A tryptophan on a helix of the target, a BON domain-containing protein from Solirubrobacterales, was the most distinctive residue of the site. The starting binder, a 69-residue minibinder, laid two helices against this region.

Target sequence: MSTNGEIEAAVRAELMGDPRLPHPDEVAIAVDAGLVTLRGTVGSFAQLRAAVADARRSVGVTDVWDELQVRLLNEDRRKDAEIRGAALQRLIWDSEIPGEFLDVKVKDGWLTLKGQLSHQWQSDEAFDRVASLHGVTGVTNEIKVDERRAA

Starting binder: DRRRERELDRFFDRFYDELDDLLRDFRRAWSENYPYMSRREKKRLRERFKRRFDRLYNRYEREWRELQQ

Nothing was tested at the bench: the structures and all effects on binding were computed.

That tryptophan, Trp93, lay on one target helix with Ala81, Glu82, Arg84, Gly85, Leu88, Gln89 and Ile92. Nearby were a loop bearing Glu100, a strand running from Leu102 to Val106, and another loop bearing Lys79. Below, residues numbered 78 and above are the target's, and all lower numbers are the binder's. Each variant was made from, and compared with, the working design, the most favorable one up to that point.

## Position 19

The binder bearing p.Leu19Gln was predicted to hold the target better than the starting design. On the first binder helix, Leu19 had only grazed the target's Ala81, Arg84 and Gly85. Glutamine hydrogen-bonded to the Ala81 backbone and lay against Arg84, so its amide probably found a partner that a hydrocarbon could not use. This became the working design.

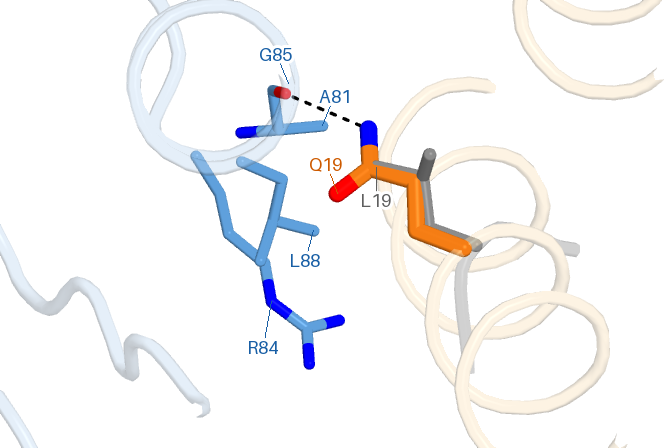
Close-up of p.Leu19Gln near target Ala81, Arg84 and Gly85, with the old side chain gray, the new one orange and target residues blue. These views use one predicted model apiece and draw its polar contacts as dashes; the text follows the consensus of the predictions, so the two can differ.

## Positions 30 and 53

With p.Trp30Tyr/p.Phe53His applied, predicted binding was maintained. Tyr30 reproduced the tryptophan's hydrogen bond and packing with target Glu100. On the second helix, His53 kept the phenylalanine's contact with Trp93, added a hydrogen bond to it and touched Gly85. One ring seemed able to stand in for another, but the pair was not adopted.

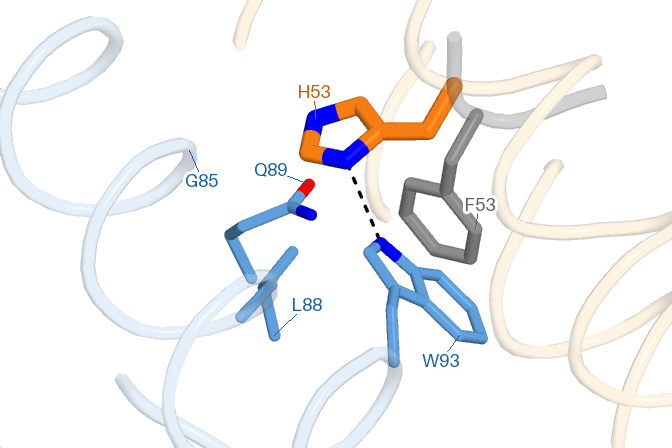
p.Phe53His beside target Gly85, Leu88, Gln89 and Trp93.

## Positions 16 and 46

Carrying p.Tyr16Gln/p.Arg46His, the design was expected to be a far weaker binder, and it could no longer be placed reliably on the target. Tyr16 had rested on Ala81 and Arg84 while hydrogen-bonding to the Val106 backbone. Arg46 had engaged Ile92 and Trp93 and formed a salt bridge with Glu100. This variant alone could not say which loss mattered.

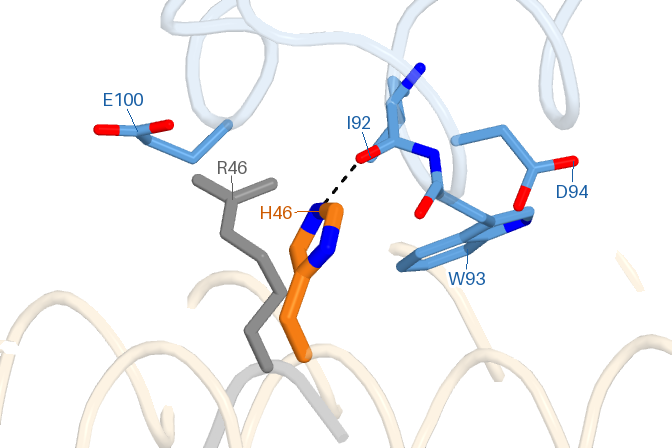
p.Arg46His with target Ile92, Trp93 and Glu100.

## Positions 30 and 54

The pair p.Trp30Lys/p.Asp54Ser weakened binding in the model and was dropped. Lys30 lay against target Phe101 instead of Glu100, forming no salt bridge despite its charge, and the bridge from binder Arg46 to Glu100 disappeared. Position 54 merely brushed Gln89 before and after. I suspect the loosened hold on Glu100, though neither substitution was isolated.

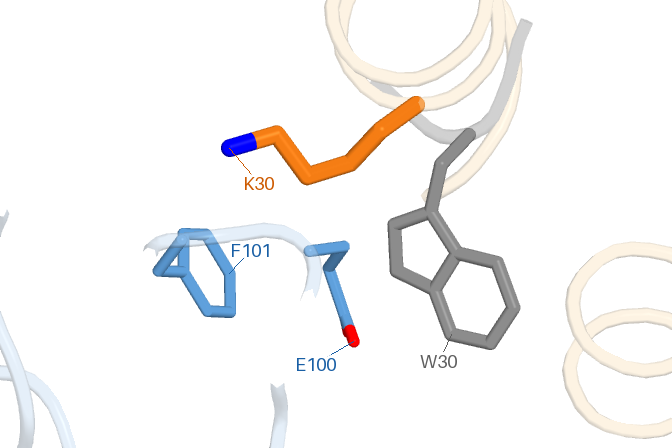
p.Trp30Lys next to target Glu100 and Phe101.

## Position 12

The binder bearing p.Phe12Ala was predicted to attach about as well as the working design, which stayed in place. Alanine still touched target Lys79 but no longer reached Ala81. Elsewhere, binder Asp9 gained a salt bridge to Lys79 and Tyr60 lost its hydrogen bond to Glu82. The large ring appeared dispensable.

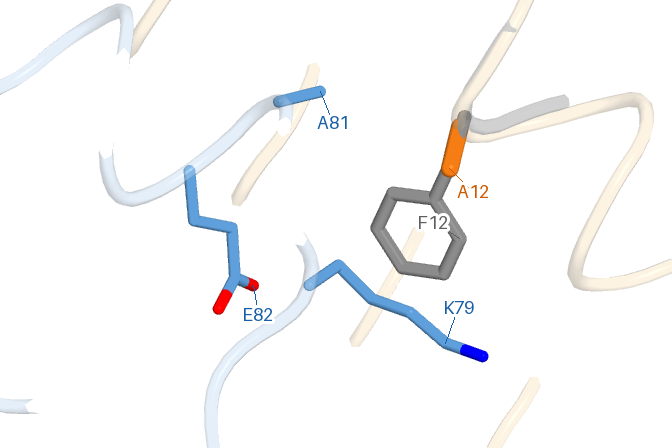
p.Phe12Ala near target Lys79, Ala81 and Glu82.

## Positions 23 and 64

With p.Leu23Met/p.Trp64Lys applied, computed binding was enhanced. Leu23 had touched target Ile92 and Asp103, whereas the longer, more flexible methionine settled among Leu88, Ile92 and Trp93, an entirely hydrophobic group. Late in the second helix, Trp64 had hardly reached Glu82, and lysine formed a salt bridge with it. Both changes made chemical sense, and either could have supplied the gain. They were carried forward together.

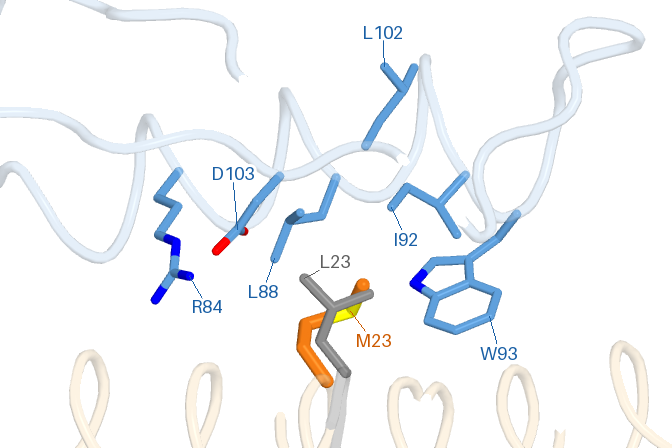
p.Leu23Met among target Leu88, Ile92, Trp93 and Asp103.

## Positions 53 and 60

Carrying p.Phe53Tyr/p.Tyr60Phe, the design was predicted to bind much like the working design, and it was not retained. Tyr53 preserved contacts with target Gly85, Leu88 and Trp93, reached Gln89 and hydrogen-bonded to the Gly85 backbone. Phe60 stayed against Glu82 but lacked the hydroxyl that had bonded to it. The changes may have cancelled, or both may have mattered little.

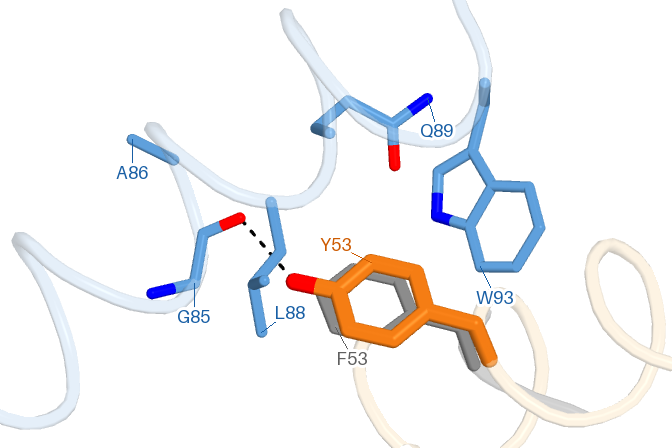
p.Phe53Tyr alongside target Gly85, Leu88, Gln89 and Trp93.

## Position 46

On its own, p.Arg46His left predicted binding essentially unchanged and was set aside. Histidine gave up the salt bridge to target Glu100 and only skimmed Ile92 and Trp93, while binder Leu22, Met23 and Phe26 lost touch with Trp93. Those contacts seemed expendable, which pointed to p.Tyr16Gln as the likelier cause of the earlier collapse.

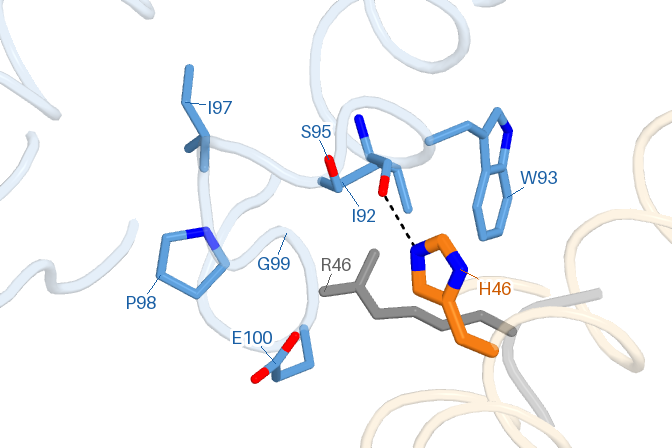
p.Arg46His near target Ile92, Trp93 and the loop bearing Glu100.

## Positions 12 and 64

The binder bearing p.Phe12Asn/p.Lys64Arg was modelled as gripping the target less well than the working design and was discarded. Asn12 kept contact with target Lys79 but lost the ring's contact with Glu82. Arg64 preserved the salt bridge to Glu82 and also leaned on that residue. Since alanine had been tolerated at position 12, the contacts offered no clear explanation.

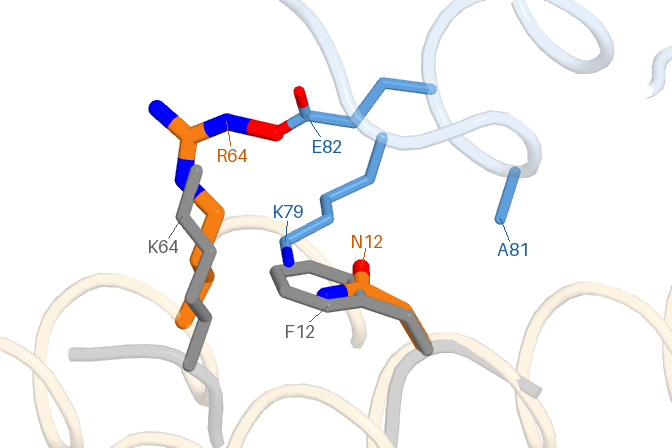
p.Phe12Asn/p.Lys64Arg around target Lys79, Ala81 and Glu82.

## Position 53

With p.Phe53Leu applied, predicted binding was reduced, so phenylalanine stayed. The ring had spanned target Gly85, Leu88 and Trp93, whereas leucine touched Leu88 and Gln89. Glycine leaves a flat patch on a helix, which a ring can cover more closely than a branched chain. That would also explain why the histidine and tyrosine variants had held up.

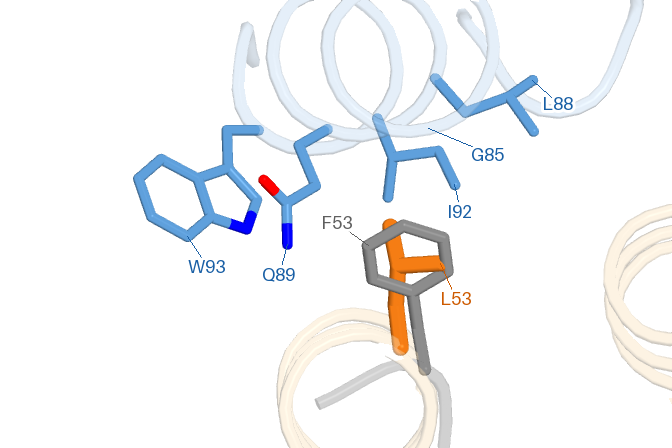
p.Phe53Leu facing target Gly85, Leu88, Gln89 and Trp93.

## Positions 27 and 50

Carrying p.Arg27Lys/p.Lys50Leu, the design was expected to be a weaker binder and went no further. Lys27 kept the hydrogen bond to the target's Leu102 backbone but lost the arginine's packing and salt bridge with Asp103. Position 50 touched Trp93 either way. A guanidinium can serve a carbonyl and a carboxylate at once more easily than an amine can, although the leucine may have shared the blame.

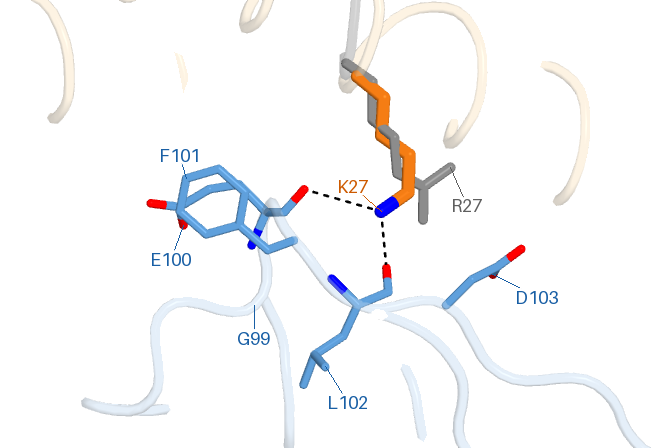
p.Arg27Lys by target Phe101, Leu102 and Asp103.

## Positions 19 and 49

The pair p.Gln19Arg/p.Phe49Gly severely weakened predicted binding, leaving no trustworthy arrangement of the complex. Gln19 had bonded to the target's Ala81 backbone and lain against Arg84 and Leu88, and Phe49 had rested on Trp93. Arginine would bring positive charge next to Arg84, while glycine would remove a ring and could loosen the second helix. Either might have been enough to rule the variant out.

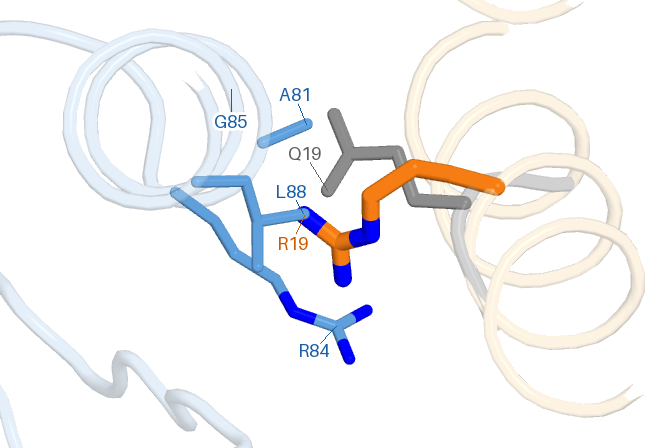
p.Gln19Arg, with the variant laid onto the earlier design's pose, near target Ala81, Arg84 and Leu88.

## Position 16

The binder bearing p.Tyr16Arg was predicted to hold the target far worse than the working design. Tyrosine had fitted against target Asp80, Ala81 and Arg84, with hydrogen bonds to Arg84 and the Val106 backbone. Arginine made only glancing contact with Arg84, and binder Arg27 lost its salt bridge to Asp103. This single substitution exposed position 16 as an anchor, probably in a niche unsuited to a charged group, and tyrosine was kept.

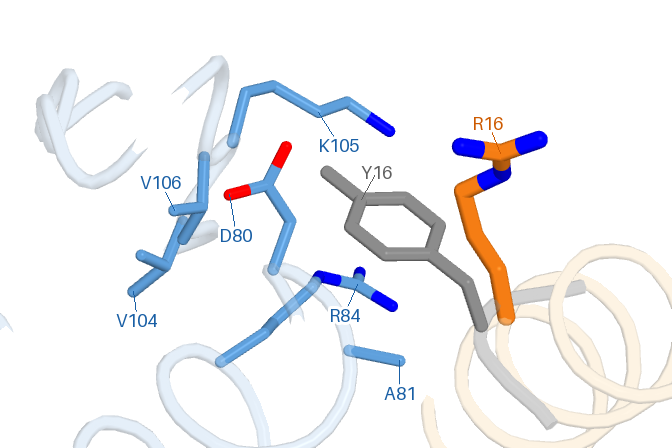
p.Tyr16Arg with target Asp80, Ala81, Arg84 and Val106.

## Positions 19 and 26

With p.Gln19Ile/p.Phe26Tyr applied, computed binding fell, and the pair was dropped. Ile19 still touched target Arg84 but lost Leu88 and the hydrogen bond to Ala81. Tyr26 stayed on Glu100 but left Trp93, as did binder Phe49. The result fitted the earlier preference for glutamine over leucine, though position 26 could have contributed.

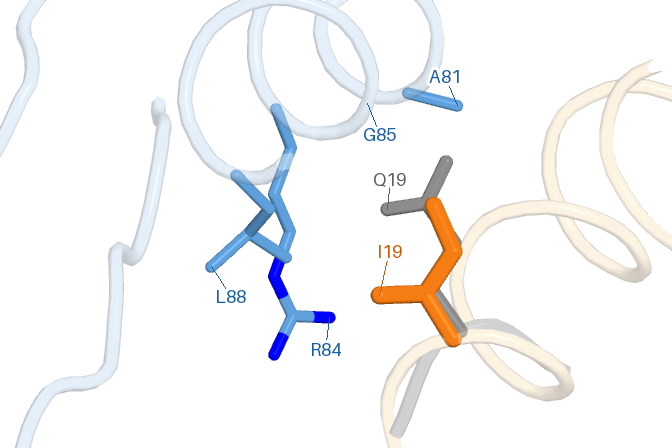
p.Gln19Ile beside target Ala81, Arg84 and Leu88.

## Positions 12 and 16

Carrying p.Phe12Asp/p.Tyr16Glu, the design was predicted to be a much poorer binder, with no dependable placement on the target, and was abandoned. Two carboxylates replaced rings that had covered the target from Lys79 to Arg84. Repulsion from Asp80 and Glu82 was plausible, as was the cost of burying charge. Earlier variants made position 16 the stronger suspect.

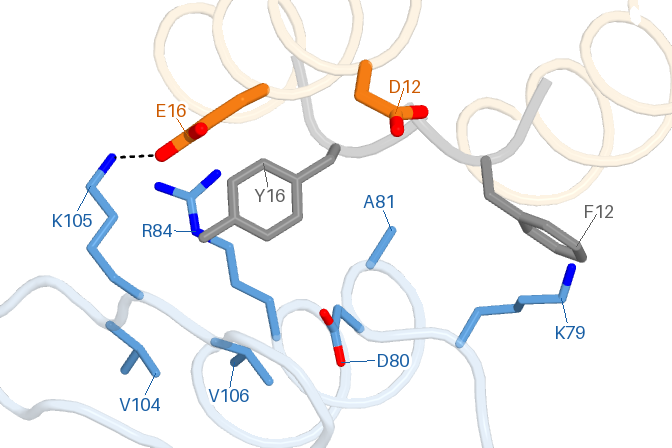
p.Phe12Asp/p.Tyr16Glu near target Lys79, Asp80, Arg84 and Val106.

## Positions 12 and 50

The pair p.Phe12Ala/p.Lys50Ala strengthened predicted binding and became the working design. Ala12 kept contact with target Lys79 while releasing Glu82, and Ala50 touched Trp93 as lysine had. No new contact explained the gain. Alanine favors helices and may have let the surfaces sit closer. Alone, p.Phe12Ala had been neutral, which hinted at position 50, but that was in an earlier background.

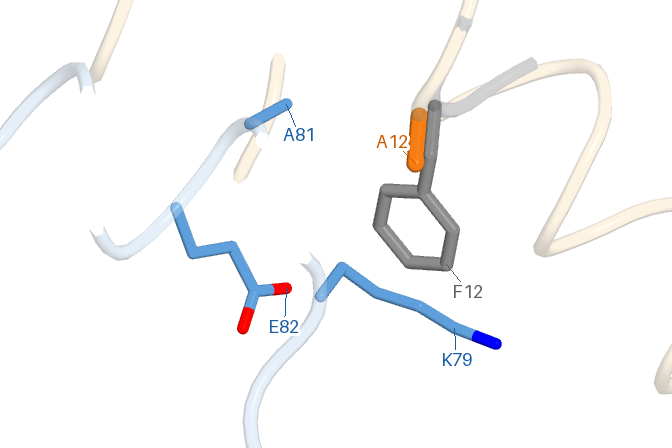
p.Phe12Ala facing target Lys79, Ala81 and Glu82.

## Positions 7 and 16

The binder bearing p.Glu7Arg/p.Tyr16Met was expected to bind about as well as the working design and did not replace it. Position 7 made no lasting target contact in either form. Met16 lost the tyrosine's hydrogen bonds but preserved its packing against Asp80, Ala81 and Arg84, and binder Gln19 gained a bond to the Gly85 backbone. Set beside glutamine, arginine and glutamate, methionine suggested that hydrophobic bulk was the main requirement here.

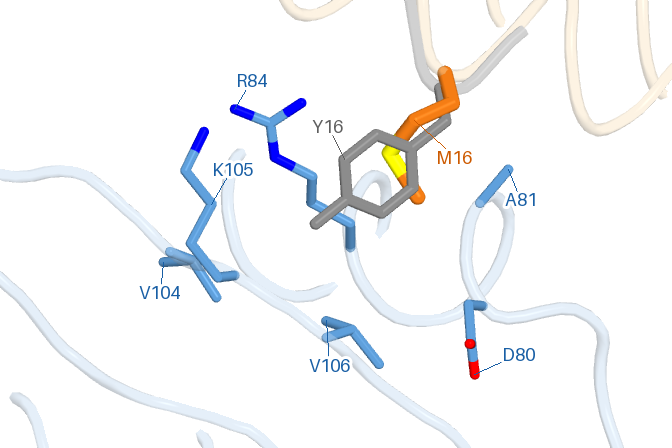
p.Tyr16Met against target Asp80, Ala81, Arg84 and Val106.

## Position 54

With p.Asp54Gln applied, predicted binding was about the same, and aspartate stayed. Asp54 had hydrogen-bonded to target Gln89, which glutamine scarcely reached. That bond was probably worth little, as is common where water competes for both partners.

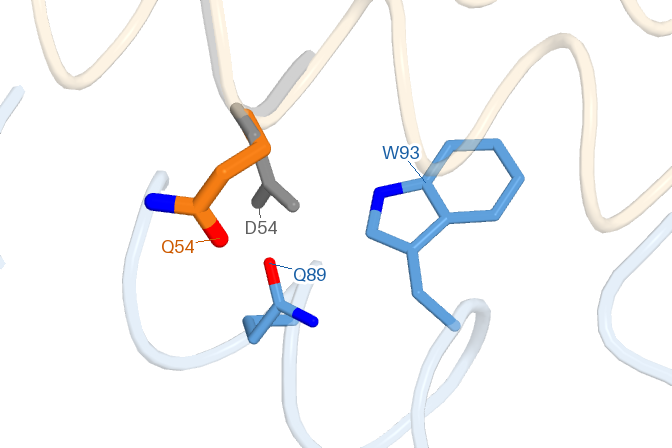
p.Asp54Gln near target Gln89 and Trp93.

## What the target wants

The best design overall carried p.Phe12Ala/p.Leu19Gln/p.Leu23Met/p.Lys50Ala/p.Trp64Lys. It was predicted to bind far better than the start, through a confidently modelled interface.

Final binder: DRRRERELDRFADRFYDEQDDLMRDFRRAWSENYPYMSRREKKRLRERFARRFDRLYNRYEREKRELQQ

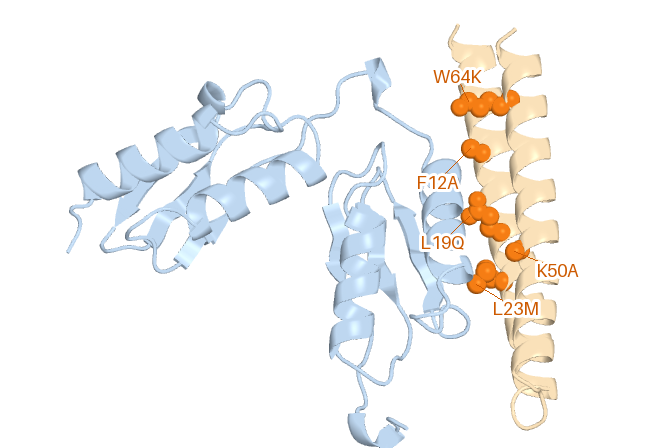
The whole final complex, with the target pale blue, the binder pale orange and side chains that differ from the start as orange spheres.

The predictions favored, above all, a large hydrophobic side chain at binder position 16, tyrosine or methionine, against target Asp80, Ala81 and Arg84. They also favored glutamine at 19 to bond with the Ala81 backbone, and an aromatic ring at 53 over Gly85 and Leu88.

The remaining preferences came from paired substitutions and were less certain: methionine at 23 against Leu88 and Ile92, lysine at 64 opposite Glu82, arginine at 27 for Leu102 and Asp103, a ring at 30 beside Glu100, and alanine at 50 next to Trp93. Alanine sufficed at 12, and the polar contacts from 46 and 54 appeared optional.

The choices to avoid, by these predictions, were strongly polar or charged side chains at 16 and leucine at 53, and more tentatively a branched hydrocarbon or arginine at 19 and glycine at 49.